Client: The target is the HTH araC/xylS-type domain-containing protein from Paenibacillus.
Target sequence: MFLTPSYLSKLFKTETGKTITDYMIAVRMERAKALLREQQGWKTYEVGEKVGYSDPAYFNKVFKRVVGCTPKEFRERVR
Starting binder, which is the first template: QKKKIIIFILSSPKIADRFLDRADEKGLSIDDSFTADDFLSFVARIVNTFGLKILSNDELDAALDEYFEEYLKAQ

This is the structural model for those sequences.
């Protein structure tokens, strides 16, 4: 058996209906949610950096798009 | 069926989380050195090397170590 990244990308989209990129974004956002709950002393931009987003504005945008609220709002709600 | 097993591996939160954790442990910036393509390359390597075998945690960690050591040498 010999698999390539290109084949896996196509297979994932065909079989699940979503891209592997969107899946990995969802994984990163779940990690961000956990950090927001567990590391209350971290700035939200520090949470973004930990999960792979060096641009705080972009992290906030992606987090809101996936989770439905900003990282700050999420943290306030889970308190 | 082989396709179902491959999708199970790709969509396993355990594998994706451990991949991301190992990148962080190696000091890699995920924005600069991790993409969906890197994760797919790792999974392709696992399956091409080990087949459709379910890896133990120790086996997965060893494969991650090898992948990231090769990744860092290529920088």
């Amino acid at each position: 058996m010999f698999l390539t990244p290109s084949y896996l990308s196509k297979l994932f989209k065909t079989e699940t209906g979503k891209t592997i990129t969107d899946y990995m974004i969802a994984v990163r956002m779940e990690r961000a949610k956990a950090l927001l709950r567990e590391q209350q002393g971290w700035k939200t931009y520090e949470v973004g950096e930990k999960v792979g987003y060096s641009d705080p504005a972009y992290f906030n945008k992606v987090f809101k798009r996936v989770v439905g609220c900003t990282p700050k709002e999420f943290r306030e709600r889970v308190r | 069926q082989k396709k179902k097993i491959i999708i199970f591996i790709l969509s396993s939160p355990k594998i994706a989380d451990r991949f991301l954790d190992r990148a962080d442990e190696k000091g890699l910036s995920i924005d600069d050195s991790f993409t969906a393509d890197d994760f797919l390359s790792f999974v392709a390597r696992i399956v091409n090397t080990f087949g459709l075998k379910i890896l133990s945690n120790d086996e997965l960690d060893a494969a991650l170590d090898e992948y990231f050591e090769e990744y860092l040498k290529a920088q």
All of this is computed: the structures are models, and a mutant is called better or worse by an interface score from a structure prediction model, not by an assay.
Take S41T/N48D first. Both positions are in the binder's helix 3. Is this mutant predicted to be the better binder?

Consultant: No, it is predicted comparable, so the template stays. In the template, N48 lies against the target's F2 and L3, and its side chain hydrogen-bonds to the backbone of L3. D48 loses that bond and keeps only slight contact with M1, F2 and L3. Position 41 grazes the target's P5 before and after. The lost bond would suggest a penalty, but none is predicted, and the contacts don't say why.

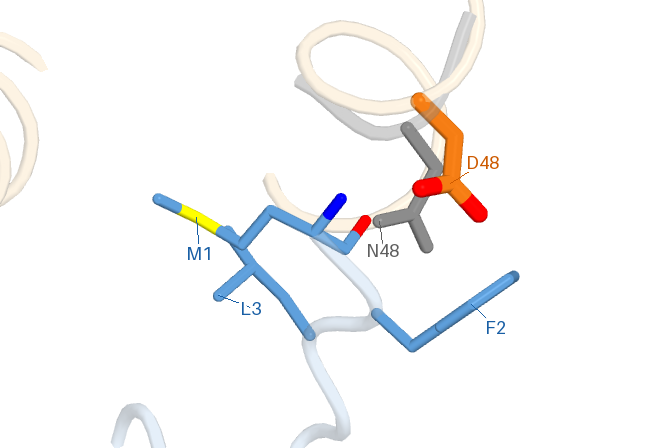
N48D beside the target's M1, F2 and L3, with the old side chain gray, the new one orange and the target's residues blue. Only one of the repeated predictions is pictured each time, with dashes for its possible hydrogen bonds; the text goes by what most predictions agree on, which may be fewer bonds.

Client: Next is I6L/S12L/D31S/L40I. Position 6 is in helix 1, 12 and 31 are in loops, and 40 is in helix 3. Would this mutant bind the target better or worse than the template?

Consultant: Far worse, by prediction, so none of the four is kept. The model finds no reliable placement for this mutant, so its new contacts can't be read. What was at stake is clear. I6 covers the target's L3 and L11, and L40 sits among P5, L8, S9 and I20. D31 hydrogen-bonds to G52 and S54 and lies against Y53, while S12 only grazes Y23. D31S shortens an acidic side chain that bonds to the target, which may hurt, but four mutations together can't be told apart.

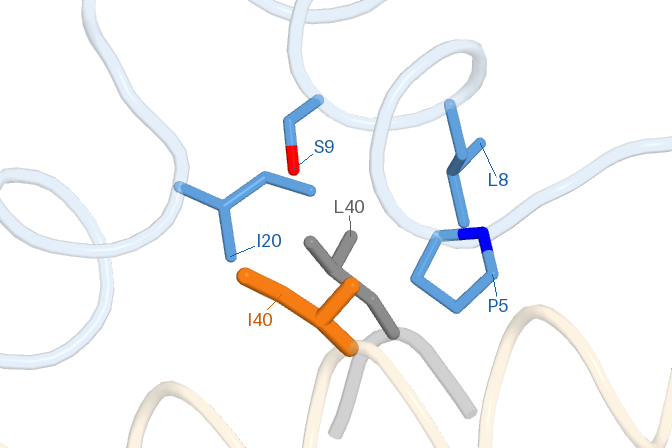
L40I beside the target's P5, L8, S9 and I20.

Client: Now D32E/K53R. Position 32 is in helix 3 and 53 is in a loop near the binder's C-terminus. Both mutations keep the charge. Does the pair confer improved recognition of the target?

Consultant: Yes, recognition is predicted to improve, and both mutations go into the template. D32 has no lasting contact with the target. E32 lies against the target's I25, Y53 and Y58 and hydrogen-bonds to Y53. A likely reason is length, since glutamate carries the same charge on a longer side chain. Position 53 touches nothing on the target in either form, though its share in the gain isn't isolated.

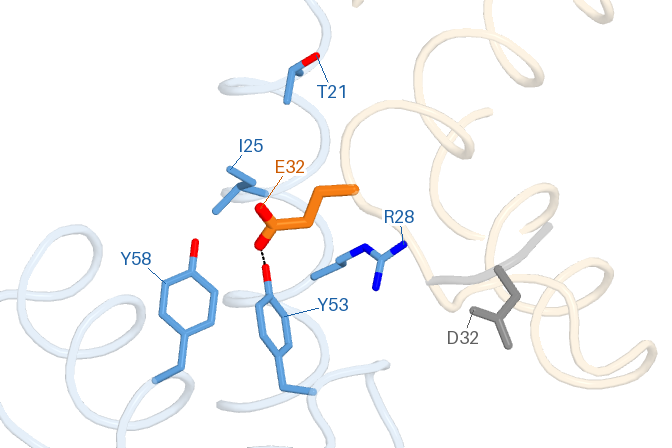
D32E, with the old binder laid onto the new pose, near the target's T21, I25, R28, Y53 and Y58.

Client: On that template, consider K2R/K3R/S33E/F39Y. Positions 2 and 3 open helix 1, and 33 and 39 are in helix 3. Is this mutant predicted to be the better binder?

Consultant: Yes, predicted better, and all four mutations are carried forward. The clearest new contact is at 33. S33 only grazes the target's T21, while E33 lies against it and hydrogen-bonds to it. Y39 holds the same ground as F39, against I20 and M24. R2 still meets M1 and R3 still meets L11. The binder's unchanged S11 also settles against Y23. The longer, polar E33 may help, but no single mutation can take the credit.

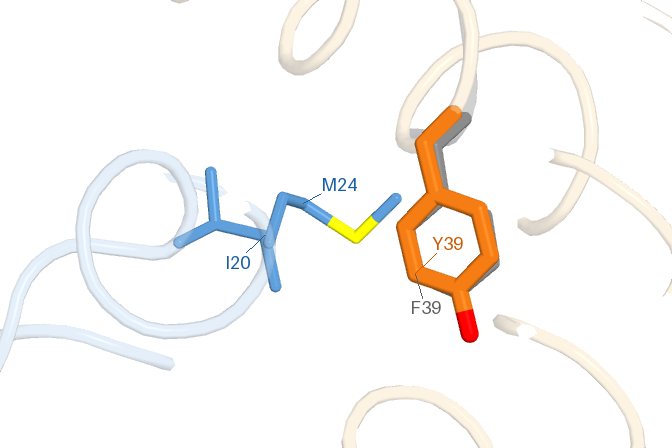
F39Y beside the target's I20 and M24.

Client: What about I6Y/A16Y/D24Q? That puts a tyrosine in helix 1, another near the start of helix 2, and a neutral side chain further along helix 2. Would it bind better or worse than the template?

Consultant: Worse, according to the prediction, and the template stays. Yet the new side chains find plenty to touch. Y6 keeps L3 and L11 and adds the target's Y7 and L8. Y16 adds M24 and a hydrogen bond to R28. Q24 gives up D24's salt bridges with R28 and R31 for hydrogen bonds to the backbone of E49 and K50. Elsewhere, the binder's L20 loses M24 and V27, and A36 loses I20. Perhaps two bulky tyrosines disturb their neighbors, though the three mutations aren't separated.

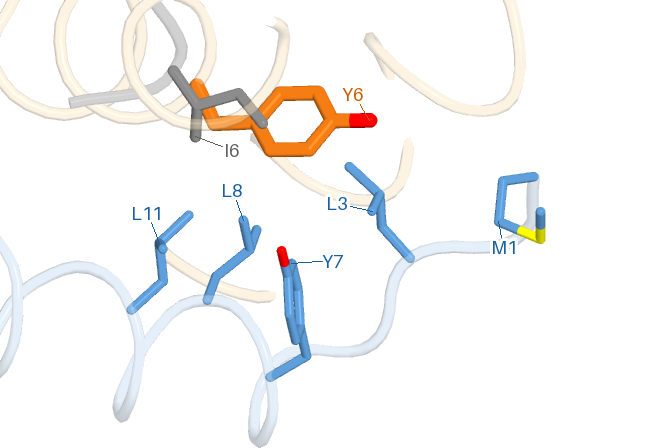
I6Y beside the target's M1, L3, Y7, L8 and L11.

Client: A16P on its own, then, in helix 2. Does it confer improved recognition of the target?

Consultant: No, recognition is predicted to worsen, and by a large margin. The template keeps A16. The contacts alone would not suggest this: A16 touches the target's V27, and P16 touches Y23, M24 and V27. The only listed loss is L20's contact with V27. Proline is rigid and often fits poorly within a helix, so strain in the binder is a plausible cause, but the contacts don't show it.

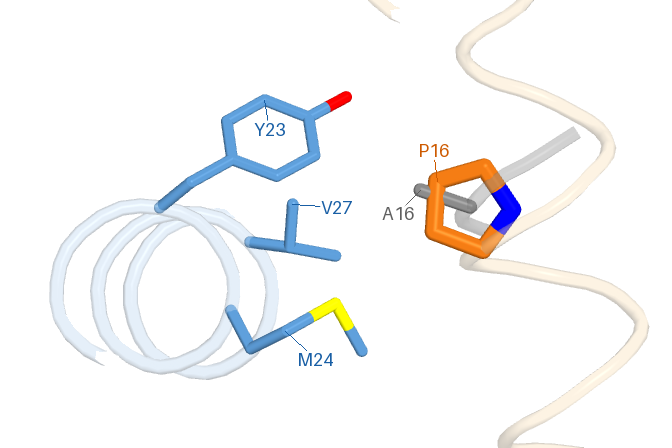
A16P beside the target's Y23, M24 and V27.

Client: Now S11G/S29A. Position 11 is at the end of helix 1 and 29 is in the loop after helix 2. Both side chains get smaller. Is this mutant predicted to be the better binder?

Consultant: No, predicted worse, so both serines stay. S11 lies against the target's Y23, and its backbone hydrogen-bonds to that residue. G11 has no lasting contact at all. S29 grazes R28 and G52, and A29 loses even that. The larger loss is at 11, where glycine has no side chain to offer Y23, but the two mutations are tested together.

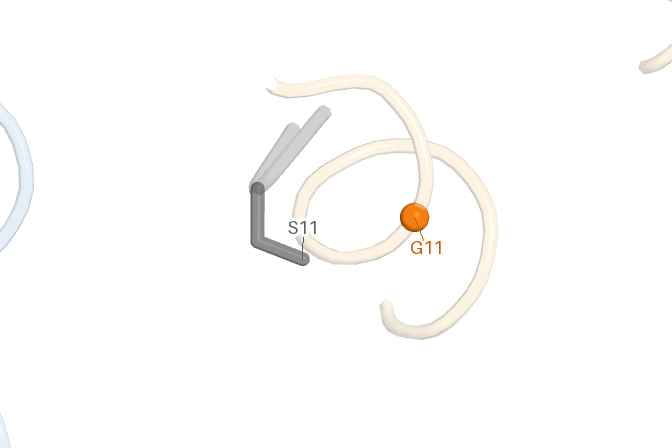
S11G, with the old binder laid onto the new pose; no target residue is close enough to be drawn.

Client: F19V is a single mutation in helix 2, trading an aromatic ring for a small branched side chain. Would it bind better or worse than the template?

Consultant: Worse than the template, by prediction, and F19 stays. F19 only grazes the target's M24, and V19 doesn't reach it. The larger changes are elsewhere. E32 loses I25 and Y53, including its hydrogen bond to Y53. In return I30 meets R28 and G52, and D31 forms a salt bridge with R28. The smaller side chain may let the binder shift, with F19 acting more as a support than as a contact.

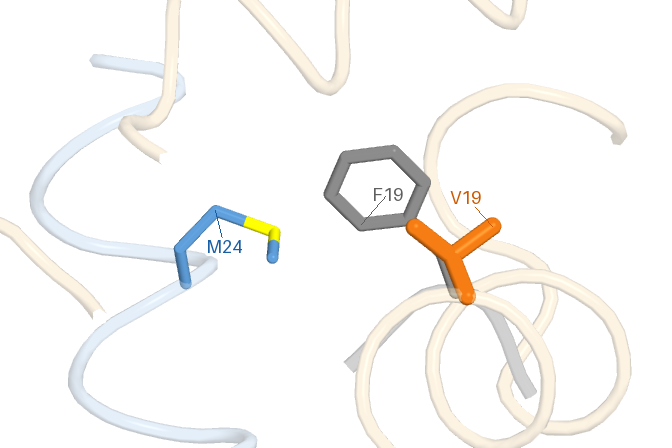
F19V beside the target's M24.

Client: L20E/D24L/V47F swaps an oily residue for an acid and an acid for an oily residue in helix 2, and adds a ring in helix 3. Does it confer improved recognition?

Consultant: No, recognition is predicted to worsen, and nothing is carried forward. L20 covers the target's M24, V27, R28 and R31. E20 keeps M24 and R28, with a salt bridge to R28, but loses V27 and R31. L24 drops D24's salt bridges with R28 and R31 and touches G52 instead. F47 keeps L3 and adds L8. E32 also loses its contact with Y53, and A36 loses I20. A charged side chain suits oily M24 and V27 less well, which may be part of it, but the mutations aren't separated.

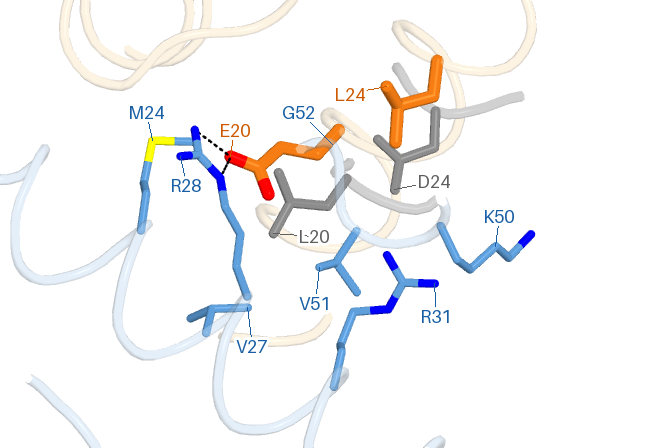
L20E and D24L near the target's M24, V27, R28, R31, K50, V51 and G52.

Client: Then D17P/E32V/Y39I, with a proline in helix 2 and two branched oily residues in helix 3. Is this mutant predicted to be the better binder?

Consultant: No, predicted far worse, and the template is unchanged. The model gives no trustworthy placement, so only the old contacts can be discussed. D17 forms a salt bridge with the target's R31. E32 touches I25, Y53 and Y58 and hydrogen-bonds to both tyrosines. Y39 lies against I20 and M24. Valine can't make E32's side-chain hydrogen bonds, which is one likely cost, but the blame can't be divided among the three.

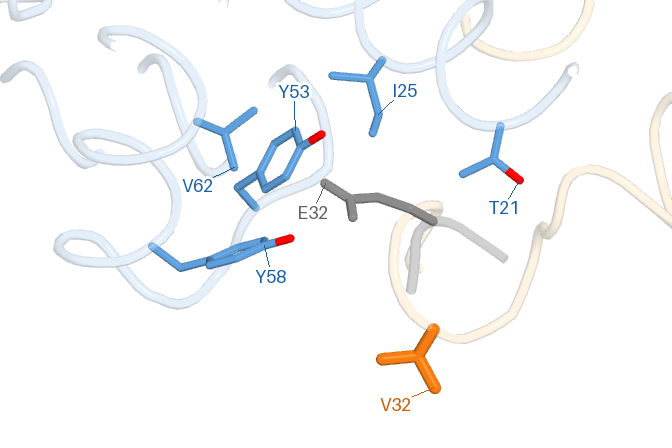
E32V, with the mutant laid onto the earlier template's pose, near the target's T21, I25, Y53, Y58 and V62.

Client: I6L/D24I/S29G/E33R touches helix 1, helix 2, the loop after it, and helix 3. Would it bind better or worse than the template?

Consultant: Neither; the prediction is about the same, so the template stays. L6 keeps the target's L3 and L11 and adds L8. I24 loses the salt bridges with R28 and R31 but gains V51 and G52. R33 loses E33's hydrogen bond to T21 and only grazes it. G29 keeps slight contact with R28, and the binder's I7 gains T16. Oily contacts gained may offset polar ones lost, though that is only a reading of the total.

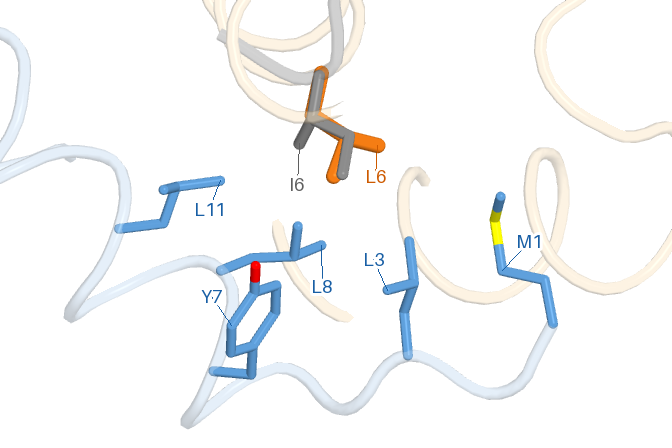
I6L beside the target's M1, L3, Y7, L8 and L11.

Client: Consider D24N/S29A/I30G, at the end of helix 2 and in the loop that follows. Does it confer improved recognition of the target?

Consultant: Yes, recognition is predicted to improve, and all three mutations join the template. D24 forms salt bridges with the target's R28 and R31. N24 gives those up, and its side chain hydrogen-bonds to the backbone of E49 and K50. A29 makes a hydrogen bond to R28 through its own backbone, where S29 only grazed R28 and G52. Position 30 grazes G52 either way. Asparagine is neutral but still polar, which fits its new bonds, but the gain belongs to the three together.

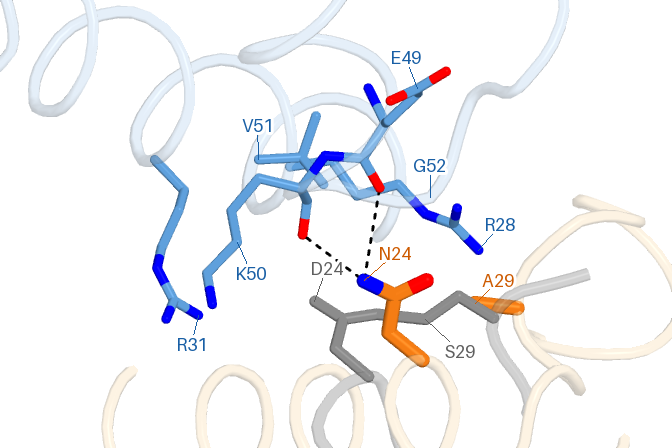
D24N and S29A near the target's R28, R31, E49, K50, V51 and G52.

Client: With N24, A29 and G30 in place, what about I6V/A36K/V43I? Position 6 is in helix 1 and the other two are in helix 3. Is this mutant predicted to be the better binder?

Consultant: No, predicted far worse, and the template keeps all three original residues. V6 still covers the target's L3 and L11, and I43 still meets L8. K36 keeps I20 but loses T21. E32 loses I25 and Y53, along with its hydrogen bond to Y53, while R2 and L52 gain M1. Putting a long, charged lysine against oily I20 is the most suspect change, though it isn't tested alone.

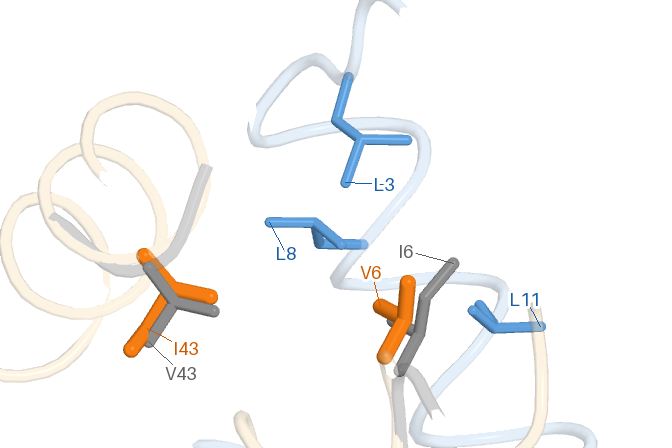
I6V and V43I beside the target's L3, L8 and L11.

Client: D17N alone removes a negative charge from helix 2. Would it bind better or worse than the template?

Consultant: Better than the template, by prediction, so N17 is carried forward. Its own contacts barely explain that, because both D17 and N17 only graze the target's V27 and R31. Elsewhere, R2 gains M1 and A16 gains M24. In this template D17 no longer holds a salt bridge with R31, so losing its charge may cost little.

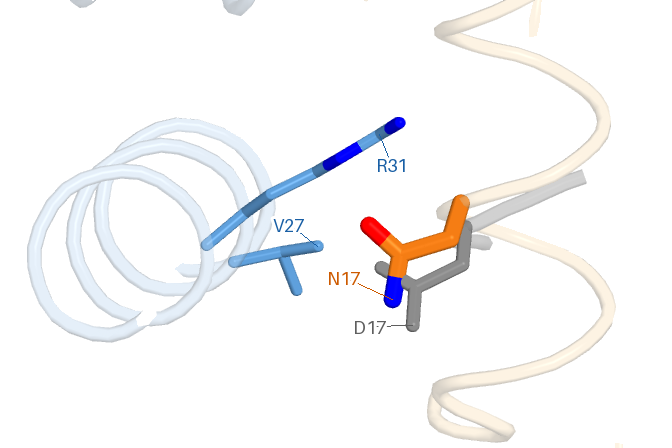
D17N beside the target's V27 and R31.

Client: R3H/A36L/S41A changes one residue in helix 1 and two in helix 3. Does it confer improved recognition?

Consultant: No, recognition is predicted to worsen by a large margin, and the template stays. The mutated positions look sound. H3 keeps the target's L11 and adds E15, L36 still meets I20 and T21, and A41 grazes P5 as S41 does. The losses are elsewhere: L20 from V27, N24 from the backbone of E49, and E32 from Y58. Leucine is bulkier than alanine and may push the helix off its seat, but that is an inference about one mutation of three.

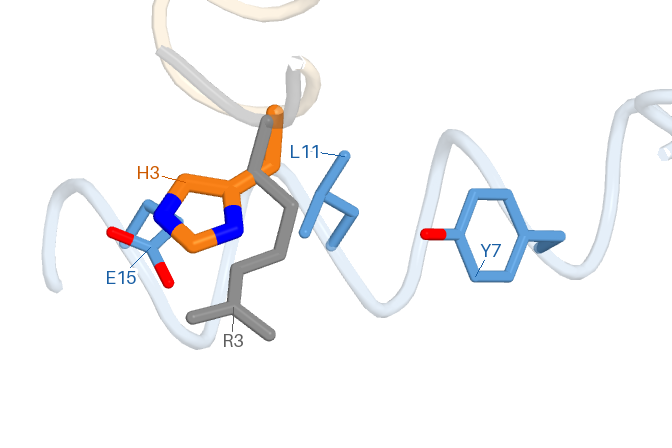
R3H beside the target's Y7, L11 and E15.

Client: D38L, a single mutation in helix 3, replaces an acid with an oily residue. Is it predicted to be the better binder?

Consultant: Yes, predicted better, and L38 enters the template. Neither D38 nor L38 has lasting contact with the target, and no other contact is listed as changed. The contacts therefore don't explain the gain. An effect within the binder itself is possible, but nothing here shows it.

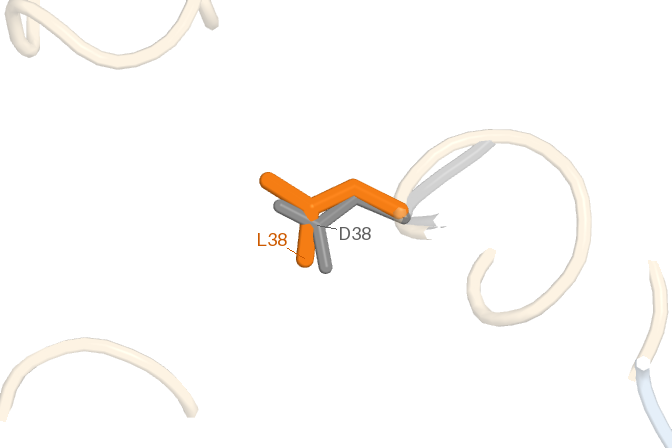
D38L; no target residue is close enough to be drawn.

Client: A29S puts serine back in the loop after helix 2, this time alone. Would it bind better or worse than the template?

Consultant: Neither; it is predicted to be about the same, and A29 stays. Both residues make the same hydrogen bond to the target's R28. That bond comes from the binder's backbone, which both residues share, so the small change in side chain plausibly matters little.

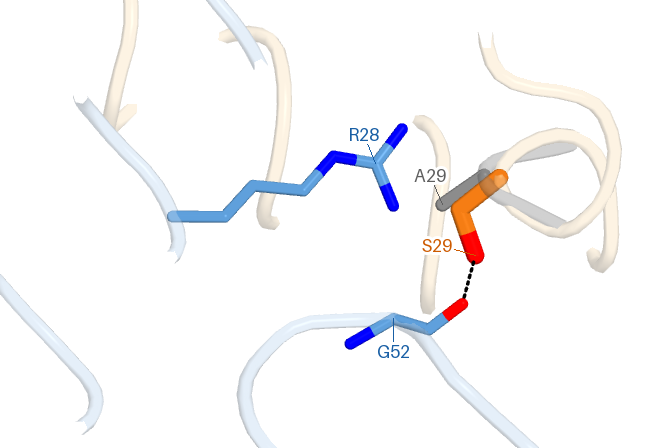
A29S beside the target's R28 and G52.

Client: And N24R, also alone, near the end of helix 2? Does it confer improved recognition?

Consultant: No; recognition is predicted to be unaffected, and N24 stays. N24 hydrogen-bonds to the backbone of the target's E49 and K50. R24 keeps the bond to K50, loses the one to E49, and lies against K50 and G52. Its positive charge also sits close to that of K50. The added contact may be offset by the like charges and the lost bond.

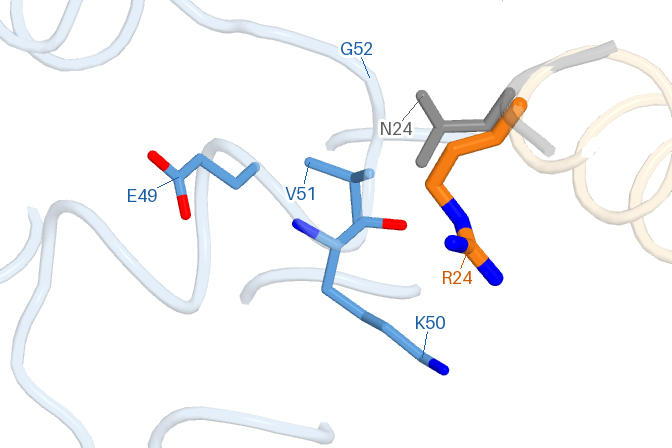
N24R beside the target's E49, K50, V51 and G52.

Client: N24H/G30E/E32Y changes helix 2, the loop and helix 3 together. Is this mutant predicted to be the better binder?

Consultant: No, predicted far worse, and none of it is carried forward. Y32 keeps the target's Y53 and Y58 and adds R28, but it loses I25 and E32's hydrogen bonds to both tyrosines. H24 keeps its bond to the backbone of E49 and loses the one to K50. E30 no longer grazes G52. Losing the acid at 32 is a likely cost, though the three mutations arrive together.

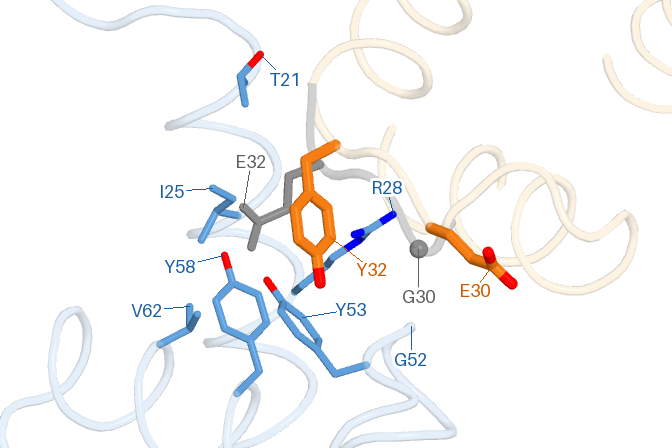
E32Y and G30E near the target's T21, I25, R28, G52, Y53, Y58 and V62.

Client: Which design stands as the overall best?

Consultant: The template that carries K2R/K3R/D17N/D24N/S29A/I30G/D32E/S33E/D38L/F39Y/K53R. It is predicted to be far better than the starting binder, with a confidently modelled interface.
Final sequence: QRRKIIIFILSSPKIANRFLDRANEKGLAGDEEFTADLYLSFVARIVNTFGLRILSNDELDAALDEYFEEYLKAQ

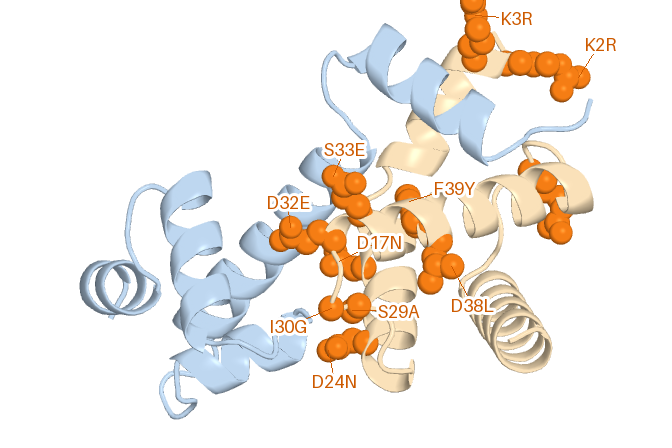
The whole final complex, target pale blue and binder pale orange, with the side chains that differ from the start shown as orange spheres.

Client: So what does this target want from a binder?

Consultant: The predictions favor an oily core with polar contacts around it. On the binder, I6, I7 and L10 cover the target's L3, L8, L11 and F12, while L40, V43, A44 and V47 cover P5, L8, I20 and L3. Keep these side chains oily. Swaps between oily residues at 6, 40, 43 and 47 never come out ahead, but none is tested alone.

Helix 2 needs L20 against M24, V27 and R28, and a small residue at 16. Proline at 16 is predicted far worse by itself, and tyrosine there appears only in a worse combination. Keep F19, whose loss alone is predicted to hurt.

At 32, the predictions favor a long acid that can reach Y53 and Y58. Aspartate falls short, and valine and tyrosine both appear in far worse combinations. Keep 36 small, since lysine and leucine each come with a large predicted loss, again in company. An aromatic at 39 suits I20 and M24.

Position 24 is forgiving. Asparagine arrives with a gain and arginine matches it, so a salt bridge there isn't essential. At 29, alanine and serine are equivalent. At 11, serine is the safer choice beside Y23.

Two gains, D17N and D38L, hold up as single mutations with little or no contact to explain them. Contacts alone are therefore an incomplete guide: some mutants touch more of the target and are still predicted worse.